The target is bacterial ribosome-binding factor A: MKYRKERLSNLIAEELSKLIVRELEFDGALVTITDVGISHDADFADVKFSVIPSTKAKEVSKIFDQNAGHLQRLLIRKLSMRSIPYIRFEYDPGLEKAQKVEKILLEEGVTEEPKEE

The starting binder is a nanobody, numbered sequentially along its chain: QVQLVESGGGLVQAGGSLRLSCAASGYTSNIFLAGWFRQAPGKEREGVAAMDILNGNTLYADSVKGRFTISRDKGKNTVYLQMDSLKPEDTATYYCAAIARGNSNRDFTHWGQGTQVTVSS

Computed backbone of the complex, before any changes:
């Protein structure tokens, strides 16, 4: 293996952040890679992501699940590596917890604004 | 730790333009998301625009889409909001916010002091 875990985590985070913008469509959502952790045995790369608005989190998770294999293959090609740890996506609720502002933007219907016409 | 300073607010006629700036100083290395928010008198603060600092992807509130543009400088220490085709309904105090990843289970939202934008008929 030519890379240390830390260097590989950073590389995966950087390249995945670019790939998801080019390859996937997140209708009405801002999706951010927040962390990449390599498992102890280096079998898996756990990729954490956030979603604005948080109500779209399940939809985005489904898109990641459906495209994980595609993203894996693109990442291997981009990094010019024989193999990389298997990519697993995990929703990160951390932005919801920073929420005073996110609630107003991300969690519609808690303001004075009408939800329906 | 992080200090955000907005500038560029003022009085402008409907149909006009303003450009807001948000300069960040201090420990900015863990900021991953920046945004602009506004609050009109008697209303709750609402989000206007957000940007992923790493990849530049953006999100806009429906009420400003097509009229406002969030951007950043190449040093990524200043975030801008270009506001075109301004309407009286855009009148508010505008706040810059930055969201930083804390250790493990903590995210921190940092706020600027706000800048007033007033759009007259």

The site spans target strand residues L30, T32, T34 and I52, helical S17, V21 and L95, and loop residues G28, A29 and D92. The binder's CDR2 covers the region around S17, V21 and L30, CDR1 meets T32, T34 and L95, and CDR3 reaches D92 and L95. Every structure and every statement about binding here comes from computation, not measurement.

## Design 1: D107Y

What does D107Y do in CDR3? It is predicted to improve binding. The aspartate only hydrogen-bonds to the backbone of target L95, whereas tyrosine lies against D92, G94 and L95 and hydrogen-bonds to D92. The ring probably helps by covering more surface, and this becomes the working design.

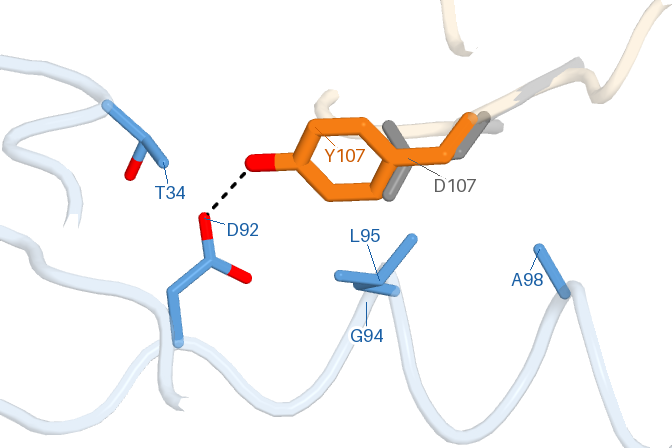
D107Y near target D92, G94 and L95, with the old binder laid onto the new pose, the old side chain gray, the new orange and target residues blue. Here and below, any dashes link polar atoms that lie close in one sampled model; only those that persist from model to model count as bonds in the text.

## Design 2: F32L

How does CDR1 respond to F32L? Predicted affinity increases, and the replacement is kept. Phenylalanine touches target T32 and T34, leucine only T34. However, binder L33 now reaches target L30, and binder N55 gains a hydrogen bond to target S17, so the smaller side chain may let its neighbours settle.

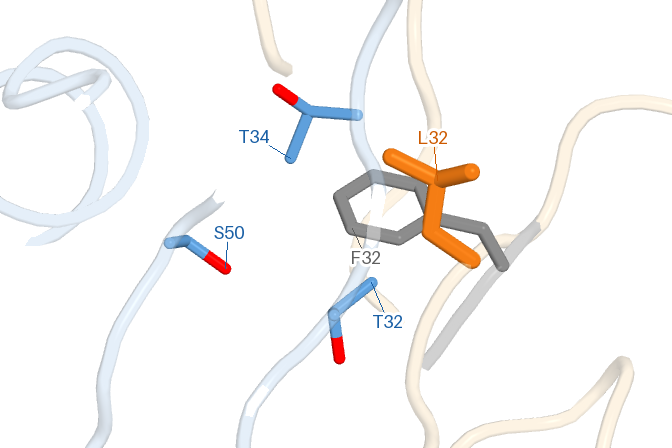
F32L beside target T32 and T34.

## Design 3: L33I

Does moving a branch point, as in L33I, matter? Computed binding is essentially unchanged. Leucine contacts target L30 and L95, while isoleucine contacts T32 instead, apparently an even trade. The working design keeps leucine.

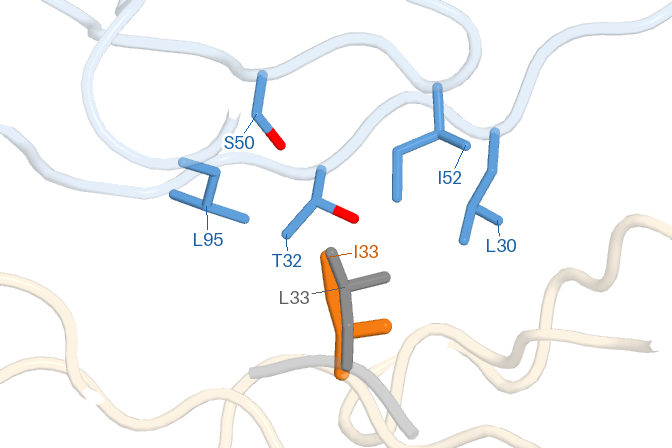
L33I among target L30, T32 and L95.

## Design 4: N55Y and L59F

What happens when N55Y and L59F put two rings into CDR2? Predicted affinity decreases sharply, and no reliable pose emerges. Binder N55 normally hydrogen-bonds to target S17, while L59 fits against G28, A29, L30 and I52. Either ring might be too bulky, but the pair cannot tell us which.

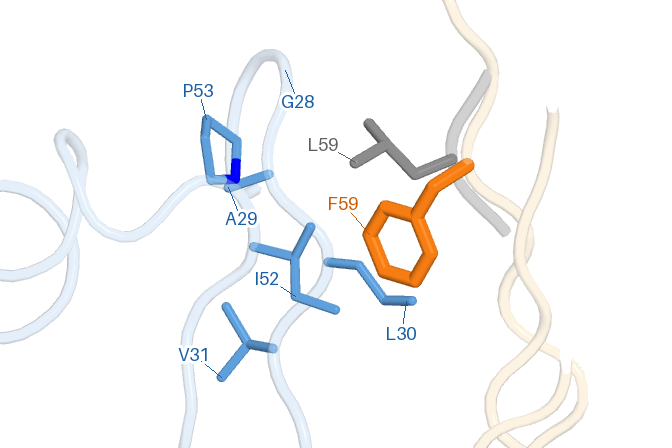
L59F near target G28, A29, L30 and I52, with the variant laid onto the earlier design's pose.

## Design 5: D52S and Y107P

What about D52S together with Y107P? The pair is predicted to impair binding severely, leaving the complex without a trustworthy arrangement. Serine shortens the side chain that hydrogen-bonds to target T32, and proline removes the aromatic ring over G94 and L95 while constraining the loop. Either could be responsible.

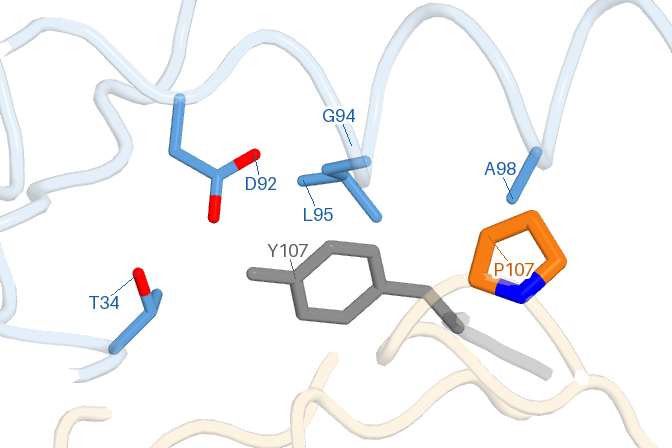
Y107P by target D92, G94 and L95.

## Design 6: L59M

Can methionine stand in for leucine, in L59M? Computed binding goes down steeply. Methionine retains target A29, L30 and I52 and trades G28 for P53, while binder N55 loses a hydrogen bond to target S17. These modest changes hardly explain so large a drop, though leucine's compact, branched shape may fit better.

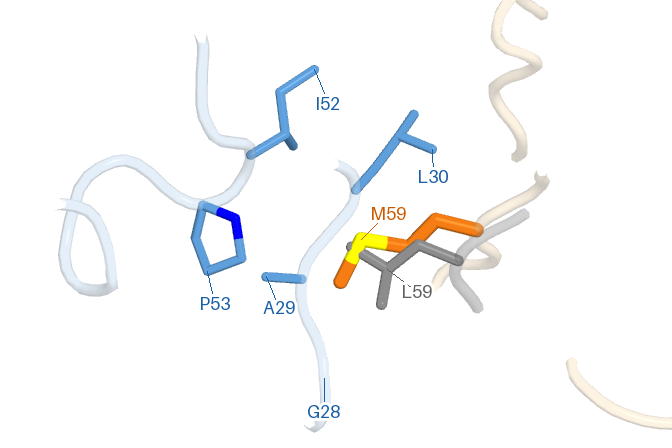
L59M beside target A29, L30, I52 and P53.

## Design 7: L33I and T109I

How does L33I fare when joined by T109I? Predicted affinity increases, and both enter the working design. The pose shifts, with binder I33 against target L30 and T32, and position 109 leaving target E102 for the hydrophobic V101. Binder E44 also approaches target E107, a like charge. Since L33I alone was neutral, the gain plausibly comes from T109I or the combination.

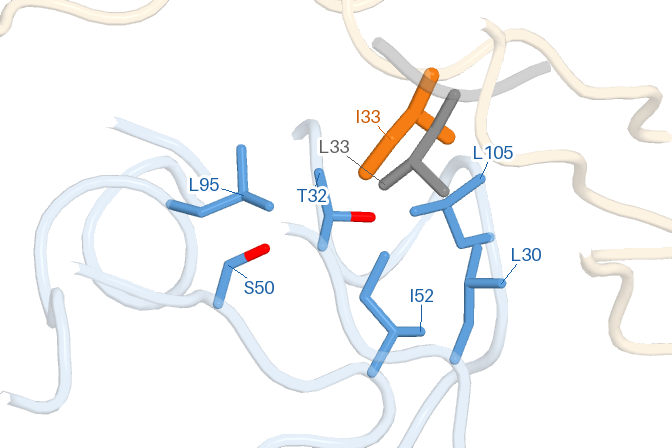
L33I near target L30, T32 and L95.

## Design 8: N55Q and Y107N

What follows from two new amides, N55Q and Y107N? Computed binding goes down heavily, with no dependable pose. Glutamine lengthens the side chain that hydrogen-bonds to target S17, and asparagine cannot cover D92, G94 and L95 as tyrosine does. Their separate effects are unknown.

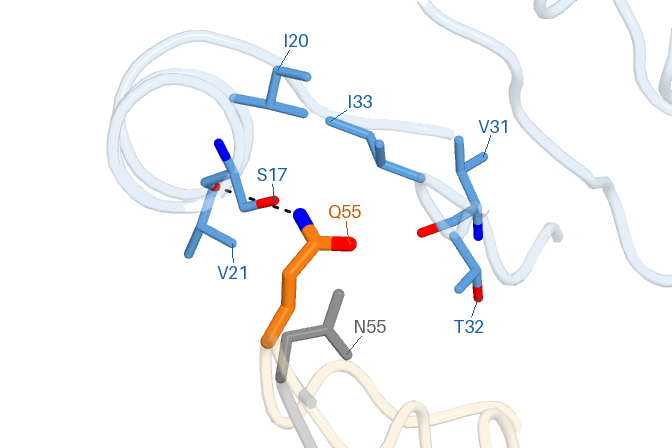
N55Q near target S17 and V21.

## Design 9: D52F and R101Y

How do D52F and R101Y affect the interface? They are predicted to impair binding greatly, and the binder's placement becomes uncertain. Phenylalanine cannot make the aspartate's hydrogen bond to target T32, and tyrosine cannot make the arginine's salt bridge to target D35. Both losses could matter.

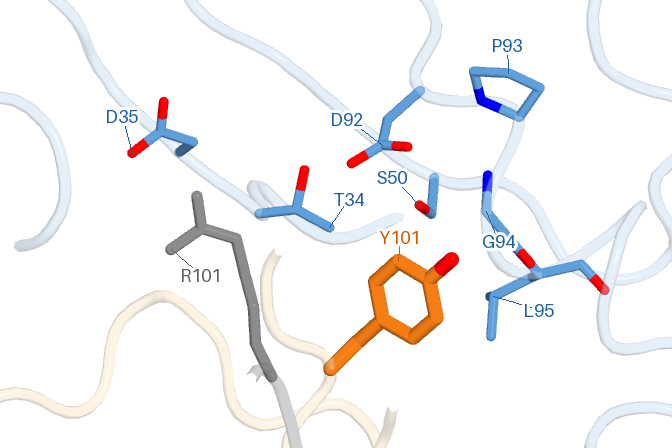
R101Y by target T34, D35 and D92.

## Design 10: N105G

What does removing a CDR3 side chain with N105G do? Computed binding goes up, so glycine is carried forward. The asparagine only grazes target K48, and glycine makes no lasting contact. As the pose shifts, binder framework residue W111 rests against target E102 and hydrogen-bonds to it, and binder E44 moves away from target E107. The benefit seems indirect, perhaps arising from glycine's backbone freedom.

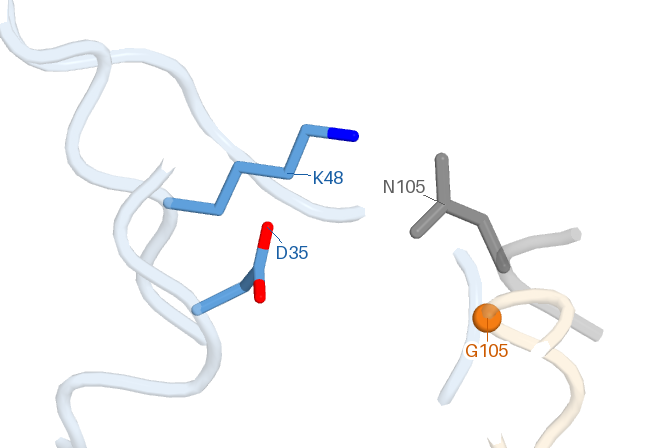
N105G near target D35 and K48.

## Design 11: A50I and Y107F

Where do A50I and Y107F leave us? Predicted affinity holds about level, and neither is adopted. Alanine scarcely reaches target L30, while isoleucine contacts L30 and I52. Phenylalanine loses the hydrogen bond to target D92 but still covers D92, G94 and L95, and adds T34. The hydroxyl may be dispensable, or the extra packing may offset its loss.

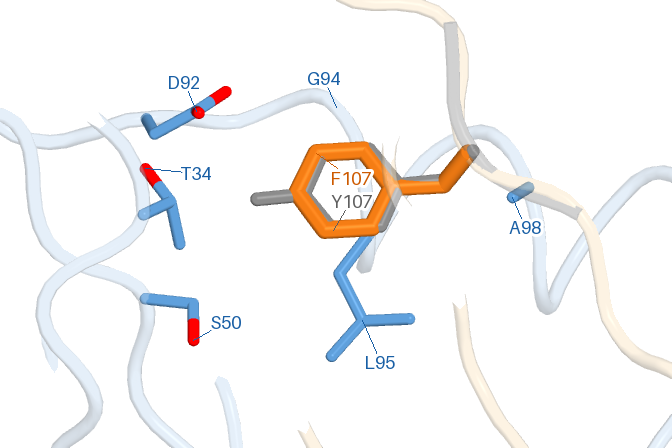
Y107F by target T34, D92, G94 and L95.

## Design 12: R101Y

What does R101Y do by itself? Predicted affinity decreases dramatically. In the working design, arginine lies against target T34 and forms salt bridges with D35 and D92, despite the nearby positive K48. Tyrosine only brushes T34, D35 and D92, and the pose moves. This acidic patch appears to want a positive charge.

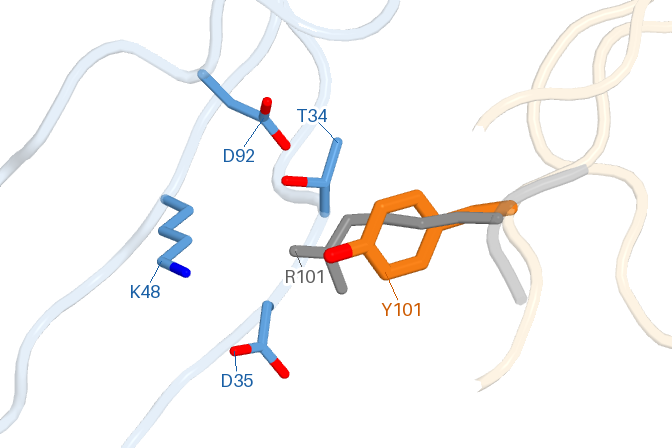
R101Y among target T34, D35, K48 and D92.

## Design 13: N55W

How does the site take N55W? Computed binding goes down a long way. Asparagine hydrogen-bonds to both the backbone and side chain of target S17 and touches V21. Tryptophan keeps one hydrogen bond and moves toward K18, while binder L54 loses target S17 and binder N57 loses V21 and L30. Its bulk probably displaces CDR2, consistent with the paired designs that also enlarge this position.

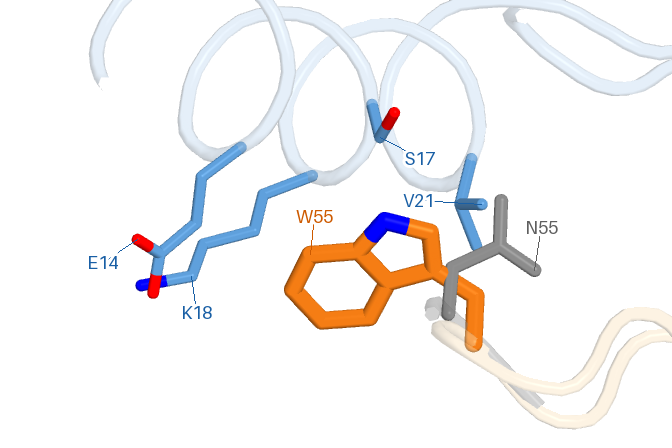
N55W beside target S17, K18 and V21.

## Design 14: N57M

What changes with the more hydrophobic N57M? Predicted affinity stays much the same. Methionine preserves asparagine's contacts with target V21 and L30 and adds F26, in a shifted pose. An extra contact need not bring a net gain, and the working design retains asparagine.

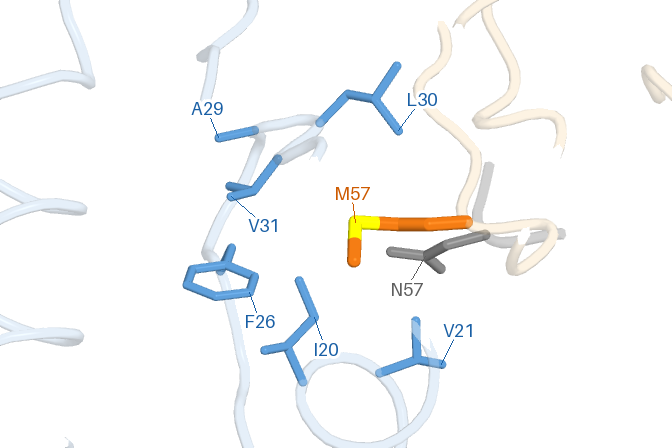
N57M near target V21, F26 and L30.

## Design 15: D52S

How does D52S behave alone? It is predicted to impair binding substantially. Serine still hydrogen-bonds to target T32, as aspartate does, and adds a bond to the V31 backbone. But the pose shifts, binder L54 leaves target S17, and binder N55 loses its hydrogen bonds there, turning to V31. Aspartate may hold CDR2 in register with the helix.

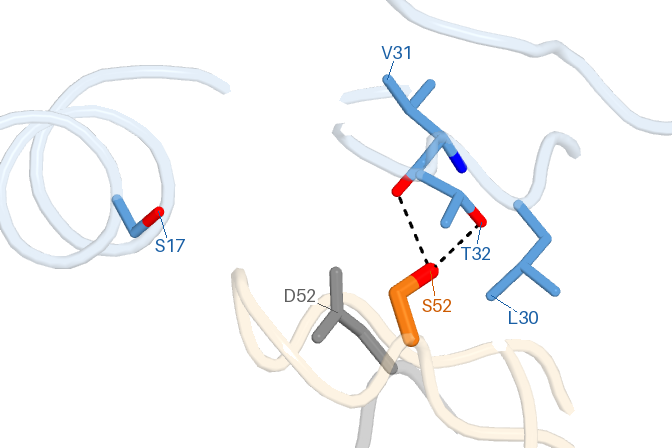
D52S by target S17, V31 and T32.

## Design 16: Y107V

What comes of exchanging a ring for a branched side chain in Y107V? Computed binding goes down markedly. Valine touches only target L95, giving up tyrosine's contacts with G94 and D92, and binder R101 slips off target T34. Given the earlier phenylalanine design, this suggests that a broad ring matters more than hydrophobicity alone.

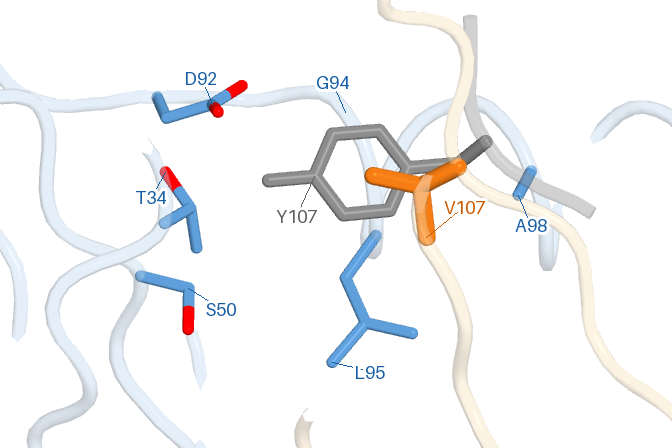
Y107V near target D92, G94 and L95.

## Design 17: R101Q

And the long, polar but neutral glutamine of R101Q? Predicted affinity decreases, though less than with tyrosine. Both salt bridges disappear, and glutamine only skims target T34 and D92. Two uncharged replacements now point to the value of arginine's charge and reach.

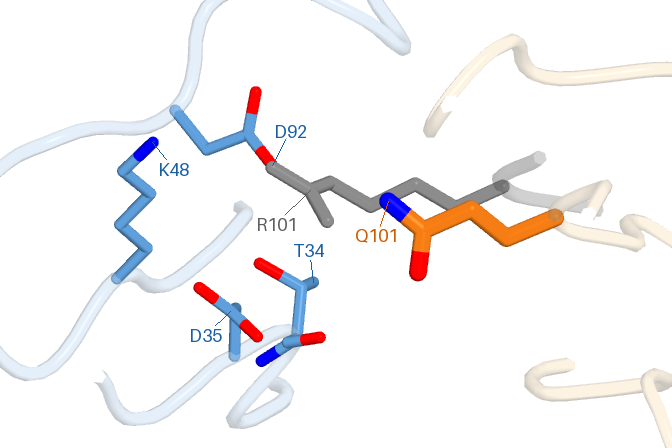
R101Q among target T34, D35, K48 and D92.

## What the target wants

The best overall is design 10, which carries F32L, L33I, N105G, D107Y and T109I, has a confidently modelled interface, and is predicted to bind far better than the start.

Its sequence is: QVQLVESGGGLVQAGGSLRLSCAASGYTSNILIAGWFRQAPGKEREGVAAMDILNGNTLYADSVKGRFTISRDKGKNTVYLQMDSLKPEDTATYYCAAIARGNSGRYFIHWGQGTQVTVSS

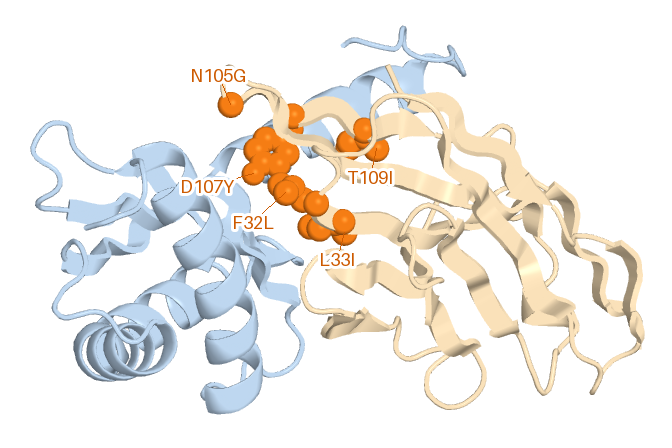
The whole final complex, with the target pale blue, the binder pale orange and side chains that differ from the start as orange spheres.

In CDR3, the predictions favor arginine at 101, between target D35 and D92, and an aromatic ring at 107, over G94 and L95. Glycine suits 105, and the accompanying pose brings binder I109 against target A98 and Q99 and binder W111 against E102. In CDR2, they favor aspartate at 52 for target T32, a small hydrogen-bonding asparagine at 55 for S17, and leucine at 59 for the patch around L30 and I52. In CDR1, leucine is preferred to phenylalanine at 32, while positions 33 and 57 each accept more than one side chain.

The changes to avoid, by these predictions, are neutralizing 101, removing the ring at 107, enlarging 55, shortening 52 to serine and putting methionine at 59. A replacement that keeps or adds local contacts can still lower predicted affinity, apparently by drawing its neighbours away from theirs.